The target is an isochorismatase from Pseudoalteromonas, or possibly a single domain of it. The binding site is a largely helical surface that mixes hydrophobic side chains with polar and charged ones. All structures and binding outcomes described here are computed predictions, and none comes from an experiment.

Target sequence: MSKLNETEIKKQLSDLMPFHQGEIHDSDNLIALGLDSMSILKLLNQWRSRGADVSFSALVEEPTLAAWKNKLLS

Starting antibody Fv: VH: EVHLQQSGPELVKPGASVKMSCKTSGYNFLYYTMHWMKQSHGKSLEWIGGILPLYGATTYNQKFKVRATLTVGRSSSTAYMDLRSLTSEDSAVYYCVRTKEEDPGDLDVWGAGTTVTVSS VL: DIVLTQSPGSLTVSLGQRATISCRASESVDFYGLDYLHWYQQKPGQSPKLLIYRASNLAFGIPARFNGSGSGTDFALTINPVEADDVATYFCQQSHQSTLTFGGGTKLEIK

Here is the predicted structure of the unmutated complex.
């Protein structure tokens, strides 16, 4: 089906962090930027529904866009 | 087997504070958000807040944010809720509830509840 | 906050019949095609038990006679056939927003 891409991931993150302004950089800590654990779980569910094989623990251990892109897009 | 052991009942006077505990076993405490719920007798549930033990990151229902504090003891795998400035409206059963790692709305393991009674 | 309105407040059915409980959300609970509306069963003196997650998914160990349906703002829990063990109060709950909210509950009784 349709594959995730970086543009889509950034849009989803922006939707879940309405108070964050500016670009999300690869090394930014997404939790520090305001992404809460409930939002991370919603992203995970959506990504798994599209075939991603990623765990919640993997995402929160390295909560950066770079780490997530590597787990989701490689 | 996953188990949430909640602390015993509390009888307190108006204006007091209570700190209740939820000791967990059978899973990796750090990676599951713990939620706290209030249920007054014969009523529906109200969400108080949640905490991800890994970072201590909390989200509160605005109604409770001034009076409630969620914390964890990571080495003891125990979640705590401190509720302050109690009134008779705070008489309720309070539940700790674990979320499944995979779904934020999947509150799959509930404690038995801590009954708080606020007497005049 | 998203307000969840359940109807009816109470429901009396005969054994073997179908019971339907509705839950209406004040705004959509959809997130990228998934509806964050869940159903719980609570028997007197017990903690709630998850029945259905994300509108239509049966929780582990829940019999197939429980069925969830709906999308967006309008959801239903159907129990068919109703059995004696189903006497309880049923709640819907949303997790679309960070602030979780519950419906007011529907009490199911057997006549």
């Amino acid at each position: 089906m349709s594959k995730l891409n970086e543009t889509e991931i950034k849009k989803q993150l922006s939707d879940l962090m309405p108070f964050h302004q500016g670009e999300i950089h690869d090394s930014d800590n997404l939790i520090a930027l305001g992404l809460d654990s409930m939002s991370i779980l919603k992203l995970l569910n959506q990504w798994r529904s599209r075939g991603a094989d990623v765990s919640f623990s993997a995402l929160v251990e390295e909560p950066t866009l770079a780490a997530w892109k590597n787990k989701l897009l490689s | 087997e996953v188990h949430l052991q909640q602390s015993g009942p509390e009888l307190v006077k108006p204006g007091a504070s209570v700190k209740m505990s939820c000791k967990t076993s059978g899973y990796n405490f750090l990676y599951y958000t713990m939620h706290w719920m209030k249920q007054s007798h014969g009523k529906s549930l109200e969400w108080i807040g949640g905490i991800l033990p890994l970072y201590g990151a909390t989200t509160y229902n605005q109604k409770f944010k001034v009076r409630a504090t969620l914390t964890v003891g990571r080495s003891s795998s125990t979640a705590y809720m401190d509720l302050r400035s109690l009134t008779s409206e705070d008489s309720a059963v309070y539940y700790c509830v674990r979320t499944k790692e995979e779904d934020p709305g999947d509150l799959d393991v509930w404690g038995a509840g801590t009954t708080v009674t606020v007497s005049s | 906050d998203i307000v969840l309105t359940q109807s009816p407040g109470s429901l009396t059915v005969s054994l073997g019949q179908r019971a339907t409980i509705s839950c209406r959300a004040s705004e959509s609970v959809d997130f990228y095609g998934l509806d964050y509306l869940h159903w719980y069963q609570q028997k007197p003196g017990q903690s709630p038990k998850l029945l259905i997650y994300r509108a239509s998914n049966l929780a582990f160990g829940i019999p197939a006679r429980f069925n969830g349906s709906g999308s967006g703002t309008d959801f239903a829990l159907t129990i068919n056939p109703v059995e004696a063990d189903d006497v309880a109060t049923y709640f819907c709950q949303q997790s679309h927003q960070s602030t979780l909210t519950f419906g007011g509950g529907t009490k199911l009784e057997i006549k």

Binder residues carry the prefix H: (heavy chain) or L: (light chain), and target residues have none. Numbering is sequential along each chain.

In the starting model, the heavy chain covers Ser37, Met38, Phe56 and Val60 and forms a salt bridge to Arg48. The light chain surrounds Lys42 and Asn45 and hydrogen-bonds to Asp36. Each trial is made on the best design so far, the incumbent, and compared with it.

## Trial 1

With H:Glu102Asp and L:Leu34Lys on the binder, predicted binding is about level with the incumbent, which stays. The shorter acid keeps the salt bridge to Arg48, and the lysine adds a hydrogen bond to Asn45. Losses elsewhere, including hydrogen bonds to Asp15 and the Phe56 backbone, may offset that gain.

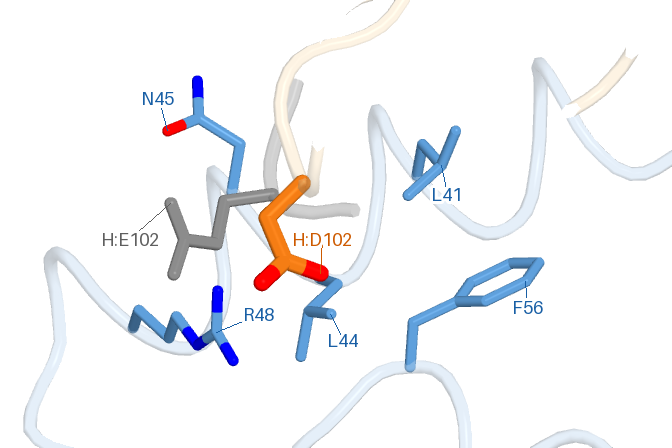
H:Glu102Asp near Arg48 and Phe56, with the old side chain gray, the new one orange and target residues blue. The close-ups each come from a single predicted structure, whose polar contacts are dashed; some don't hold up in repeat predictions, and the text doesn't count them.

## Trial 2

If H:Leu54His and L:Ser98Asp are introduced, binding is predicted to weaken. The histidine gives up most of the leucine's packing against Val60, while the aspartate replaces a hydrogen bond to Asp36 with a nearby like charge. Either change could be responsible.

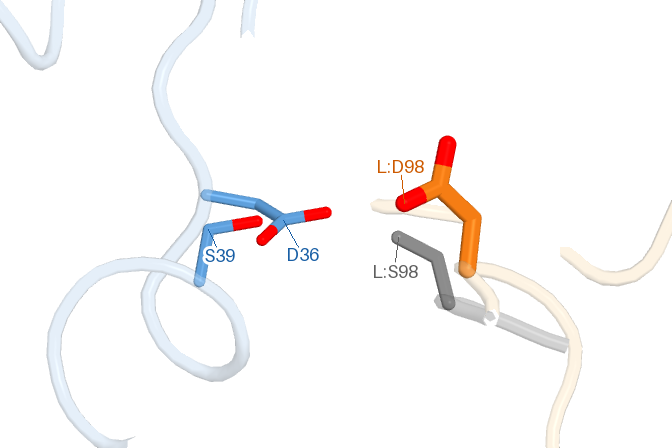
L:Ser98Asp beside Asp36 and Ser39.

## Trial 3

If the binder takes on H:Thr33Val and L:Arg54Lys, its modelled engagement with the target is impaired. Valine resembles threonine in shape but lacks the hydroxyl, and the hydrogen bond to Ser37 disappears. The lysine gains packing and a hydrogen bond at Asn45, apparently too little to compensate.

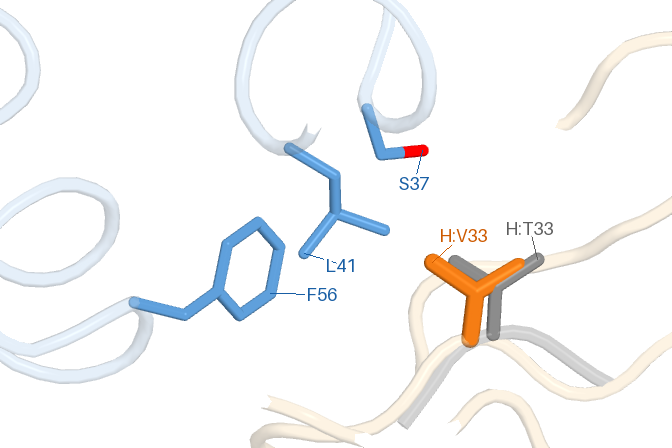
H:Thr33Val with Ser37, Leu41 and Phe56.

## Trial 4

With H:Leu52Asn and H:Leu54Phe, computed binding goes down. H:Leu52 rests against Ser37 and Phe56, whereas the polar asparagine only grazes Ser37. The phenylalanine maintains contact with Val60, so lost packing at H:52 is the likelier cause, although H:Glu101 also loses its hydrogen bond to the Ser57 backbone.

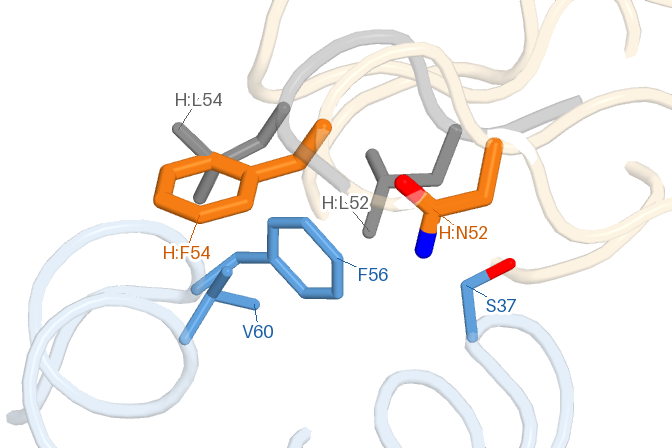
H:Leu52Asn and H:Leu54Phe with Ser37, Phe56 and Val60.

## Trial 5

In this model, H:Leu52Asp and L:Tyr36Lys appear to leave the binder far worse at binding. The complex cannot be placed reliably, so the new contacts are unknown. The old ones suggest two liabilities: a carboxylate where leucine meets Phe56, and a positive charge where tyrosine lies against Lys42 and hydrogen-bonds to Asn45.

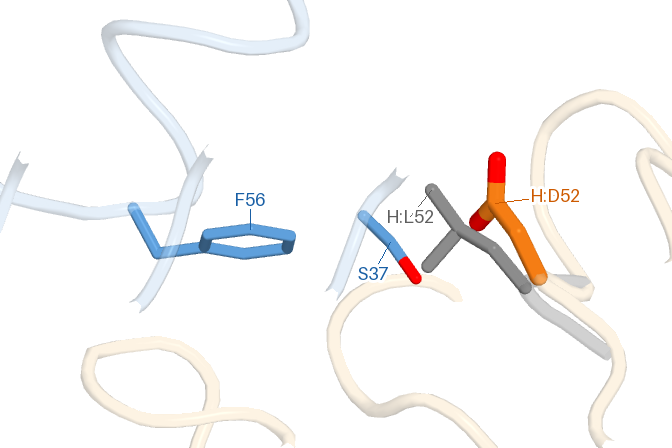
H:Leu52Asp laid onto the earlier design's pose, near Ser37 and Phe56.

## Trial 6

H:Leu52Tyr and H:Glu102Tyr put predicted binding below that of the incumbent. H:Tyr52 keeps the leucine's contacts and reaches Val60, but H:Leu54 loses its own hold there. H:Tyr102 exchanges the Arg48 salt bridge for glancing contacts, which suggests that aromatic bulk is a poor substitute for charge here.

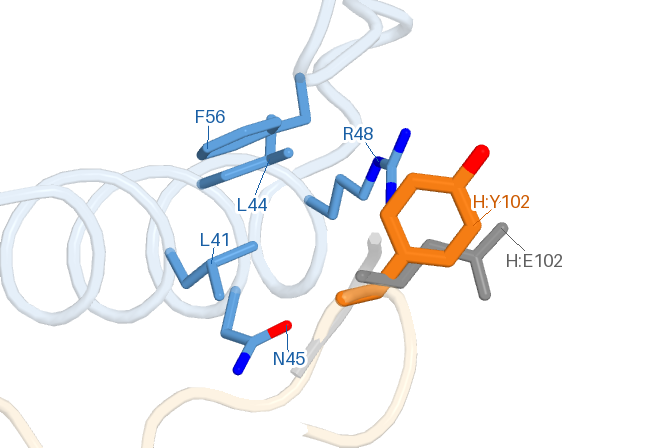
H:Glu102Tyr among Leu41, Asn45, Arg48 and Phe56.

## Trial 7

If H:Lys100Gln and L:Leu34Tyr are introduced, binding is expected to stay about the same. The lysine only brushes Leu41, so little is probably lost when glutamine makes no lasting contact. The tyrosine moves the packing at L:34 from Asn45 to Ser49. The starting design remains the incumbent.

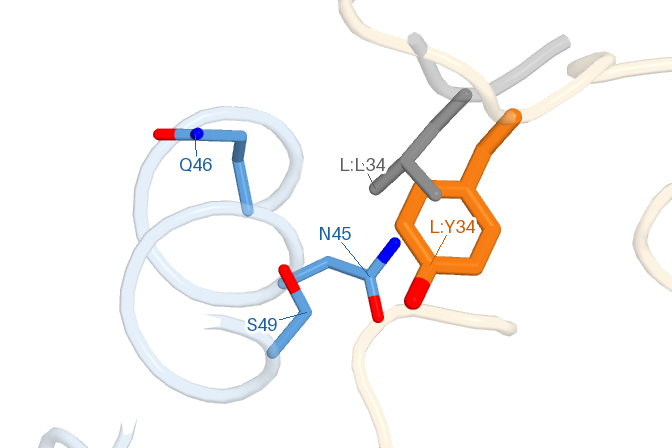
L:Leu34Tyr with Asn45, Gln46 and Ser49.

## Trial 8

If the binder takes on H:Tyr31Phe and L:Phe31Pro, its predicted engagement is severely impaired. No dependable pose emerges. The first edit removes a hydroxyl from a residue that hydrogen-bonds to Glu61. The second removes a ring seated against Leu16, Lys42 and Leu43, and proline may also distort the loop.

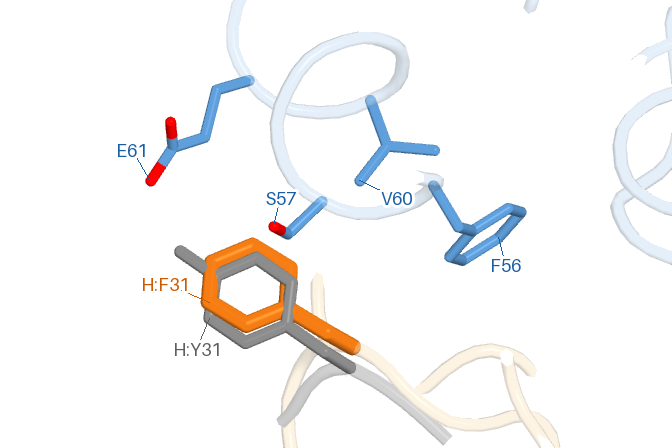
H:Tyr31Phe with Ser57, Val60 and Glu61.

## Trial 9

With L:Leu34Phe and L:His96Asp, computed binding goes up, and both edits are carried forward. The aspartate keeps the backbone hydrogen bond to Lys42 and adds a salt bridge to it, while the phenylalanine shifts packing from Asn45 to Ser49. The new charge pair plausibly outweighs the loss of the L:Ser98 hydrogen bond to Asp36, though neither edit is tested alone.

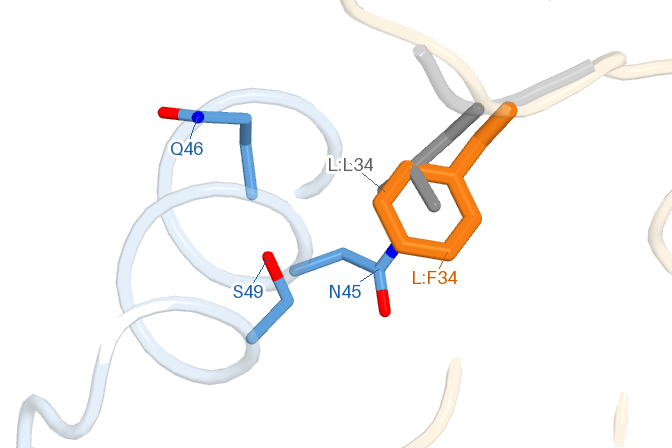
L:Leu34Phe with Asn45, Gln46 and Ser49.

## Trial 10

In this model, L:Phe34Leu and L:Asp96Tyr appear to leave the binder worse at binding. The restored leucine meets Asn45 and Gln46 instead of Ser49. Tyrosine preserves the backbone hydrogen bond to Lys42 but cannot form the salt bridge, and the bridge from H:Glu102 to Arg48 also disappears. Hydrogen bonds gained elsewhere seem insufficient to replace them.

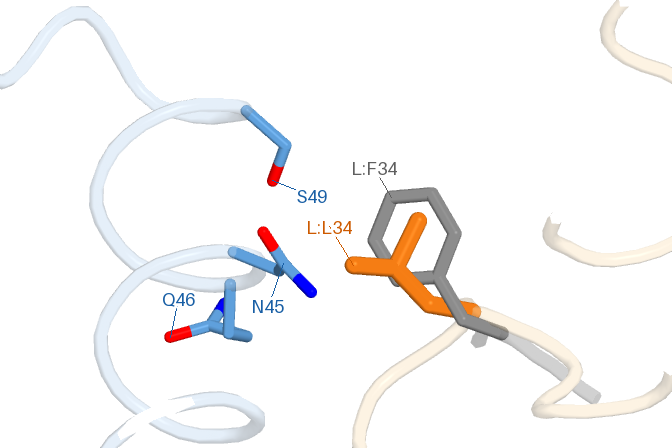
L:Phe34Leu with Asn45, Gln46 and Ser49.

## Trial 11

With H:Leu54Phe and L:Phe31Arg on the binder, predicted binding is down against the incumbent. The arginine loses the ring's contacts with Leu16 and Leu43 and brings positive charge close to Lys42, whose salt bridge to L:Asp96 breaks. This probably outweighs the extra reach of H:Phe54, which touches Glu61 as well as Val60.

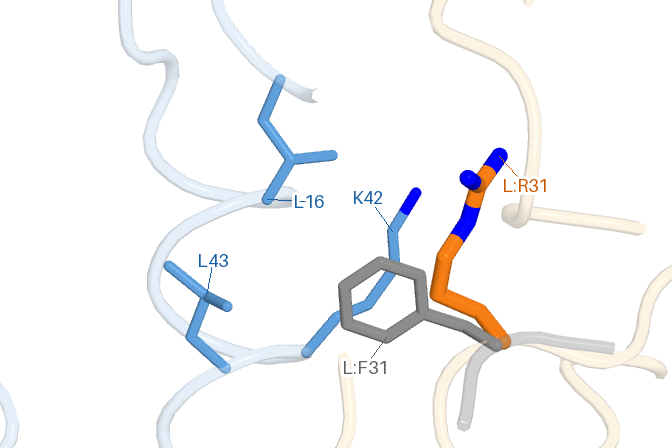
L:Phe31Arg with Leu16, Lys42 and Leu43.

## Trial 12

If H:Thr33Asn and H:Leu52Lys are introduced, binding is predicted to weaken sharply. The resulting pose is too uncertain to interpret. In the incumbent, H:Thr33 hydrogen-bonds to Ser37 and H:Leu52 now rests on Val60. Asparagine may disturb that bond, and lysine would bring charge to a hydrophobic patch.

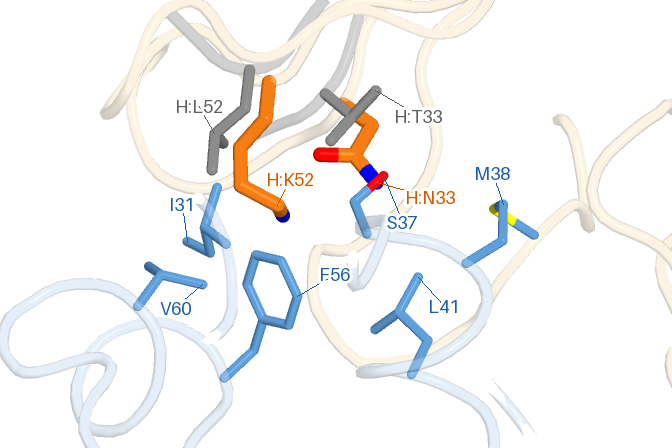
H:Leu52Lys and H:Thr33Asn laid onto the earlier design's pose, near Ser37, Phe56 and Val60.

## Trial 13

If the binder takes on H:Leu54Tyr and L:Tyr32Phe, its modelled engagement is impaired. The local contacts do not explain this: H:Tyr54 keeps Val60 and adds Glu61, and L:Phe32 still lies against Gln12 and Gln46. The cost may be indirect, since the salt bridge between L:Asp96 and Lys42 is lost.

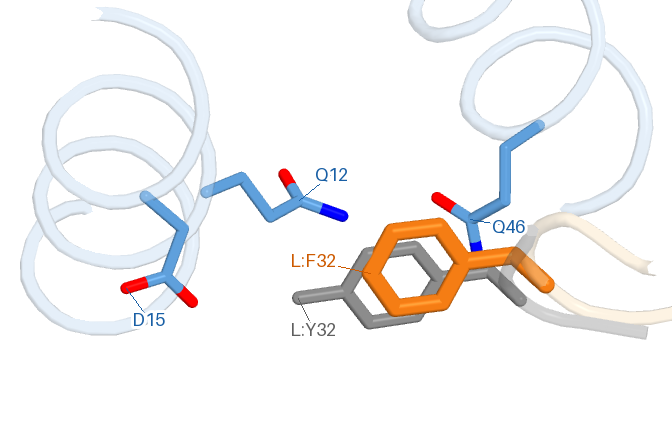
L:Tyr32Phe with Gln12, Asp15 and Gln46.

## Trial 14

With H:Glu102Gly and L:Tyr36His, computed binding goes down. Glycine has no side chain to pair with Arg48, and histidine stays against Lys42 but loses the hydrogen bond to Asn45. New light-chain packing at Asn45 and Gln46 apparently does not make up for these polar interactions.

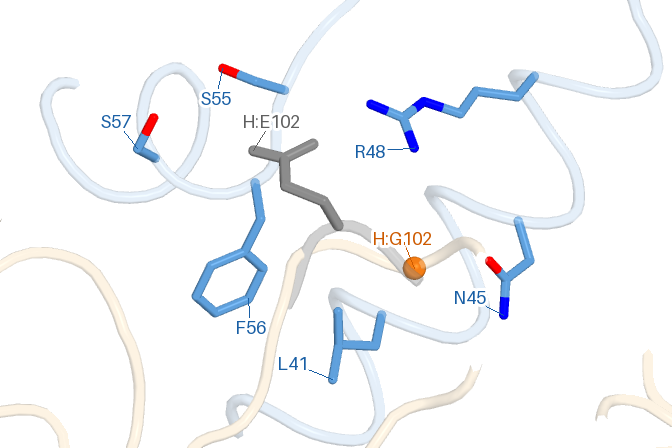
H:Glu102Gly with Leu41, Asn45, Arg48 and Phe56.

## Trial 15

In this model, L:Phe31Met and L:Tyr36Phe appear to leave the binder far worse at binding. Both new residues still touch Lys42, but methionine lets go of Leu16 and Leu43, and phenylalanine lacks the hydroxyl for the hydrogen bond to Asn45. These seemingly conservative edits may together loosen the fit on either side of Lys42.

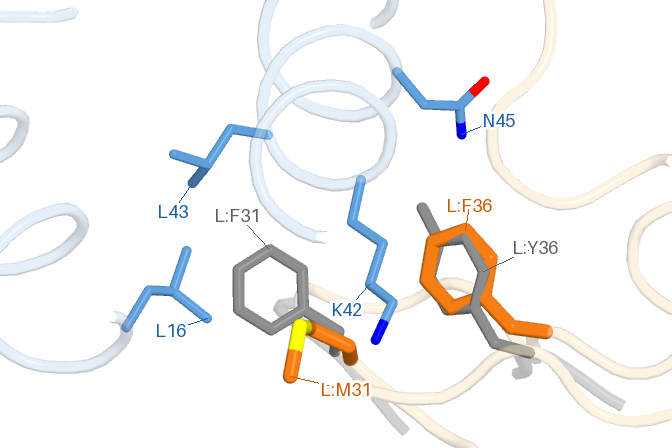
L:Phe31Met and L:Tyr36Phe with Leu16, Lys42, Leu43 and Asn45.

## Trial 16

H:Leu54Pro and L:Ser95Ala lower predicted binding relative to the incumbent. Proline scarcely reaches Val60, and H:Tyr31 and H:Leu52 lose their packing there too. L:95, previously in marginal contact with Met38 and Lys42, gains a backbone hydrogen bond to Lys42, but uncovering Val60 probably costs more.

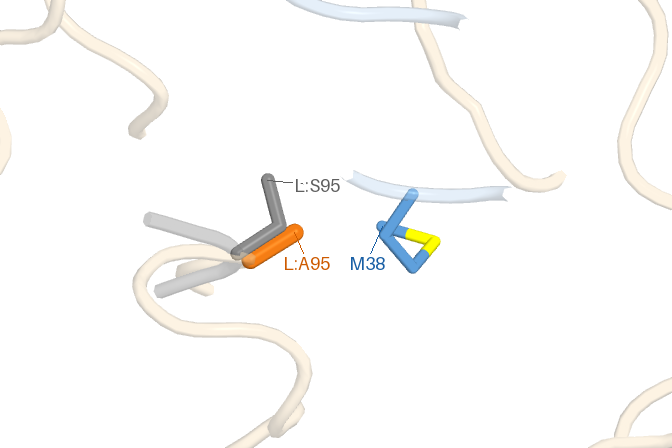
L:Ser95Ala beside Met38.

## Trial 17

If H:Tyr55Trp and H:Glu102Asp are introduced, binding is predicted to improve, and this variant becomes the incumbent. Tryptophan retains packing against Ile31 and Pro63 and the hydrogen bond to the Val60 backbone, but loses the one to Glu61. The aspartate keeps the Arg48 salt bridge, adds packing there and hydrogen-bonds to the Phe56 backbone. That closer fit may help, but the same edit brings no net gain with a different partner and background in trial 1, so the credit belongs to the pair.

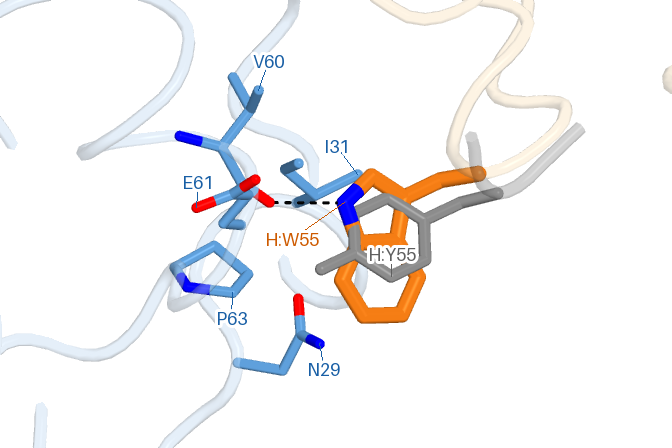
H:Tyr55Trp with Ile31, Val60, Glu61 and Pro63.

## Trial 18

If the binder takes on H:Pro104Ser and H:Asp106Gly, its modelled engagement is enhanced, and both edits are kept. Neither new residue contacts the target steadily, and the proline's packing against Leu41 is lost. However, H:Glu101 now meets Leu41, while H:Tyr32 and H:Asp102 settle against Phe56. The benefit is probably indirect, with a more flexible third heavy-chain loop letting neighbouring residues fit better.

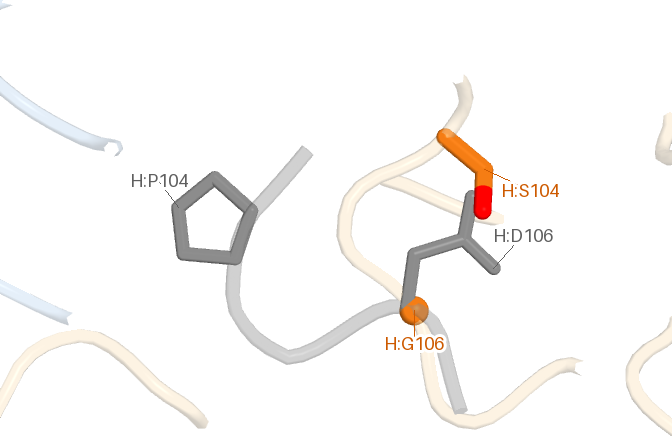
H:Pro104Ser and H:Asp106Gly, with the old binder laid onto the new pose and no target residue close enough to draw.

## Final design and target preferences

The best design is that of trial 18, which is predicted to bind far better than the start and has a confidently modelled interface. It carries H:Tyr55Trp, H:Glu102Asp, H:Pro104Ser, H:Asp106Gly, L:Leu34Phe and L:His96Asp.

Final sequence: VH: EVHLQQSGPELVKPGASVKMSCKTSGYNFLYYTMHWMKQSHGKSLEWIGGILPLWGATTYNQKFKVRATLTVGRSSSTAYMDLRSLTSEDSAVYYCVRTKEDDSGGLDVWGAGTTVTVSS VL: DIVLTQSPGSLTVSLGQRATISCRASESVDFYGFDYLHWYQQKPGQSPKLLIYRASNLAFGIPARFNGSGSGTDFALTINPVEADDVATYFCQQSDQSTLTFGGGTKLEIK

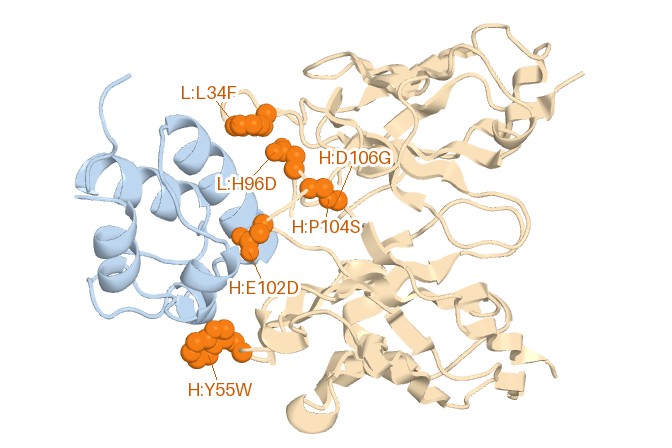
The final complex, with the target pale blue, the binder pale orange and side chains that differ from the start as orange spheres.

Because the edits come in pairs, preferences at single positions are inferences. The predictions favor an acid opposite each basic residue of the site, with L:Asp96 facing Lys42 and H:Asp102 facing Arg48. Around Lys42 they favor aromatic residues: L:Phe31 to reach Leu16 and Leu43, and L:Tyr36 to hydrogen-bond to Asn45. The patch around Val60 suits leucines at H:52 and H:54, flanked by H:Tyr31 and a large aromatic at H:55. The small hydroxyl residues H:Thr33 and L:Ser98 suit Ser37 and Asp36, respectively. L:34 appears tolerant, and serine at H:104 with glycine at H:106 seems to help without direct contact.

The predictions disfavor like charges beside Asp36 or Lys42, polar or charged residues at H:52, and removal of the acid at H:102. Every variant that replaces H:Thr33, H:Leu54, L:Phe31 or L:Tyr36 is also predicted to bind more weakly, even when the substitute is chemically similar.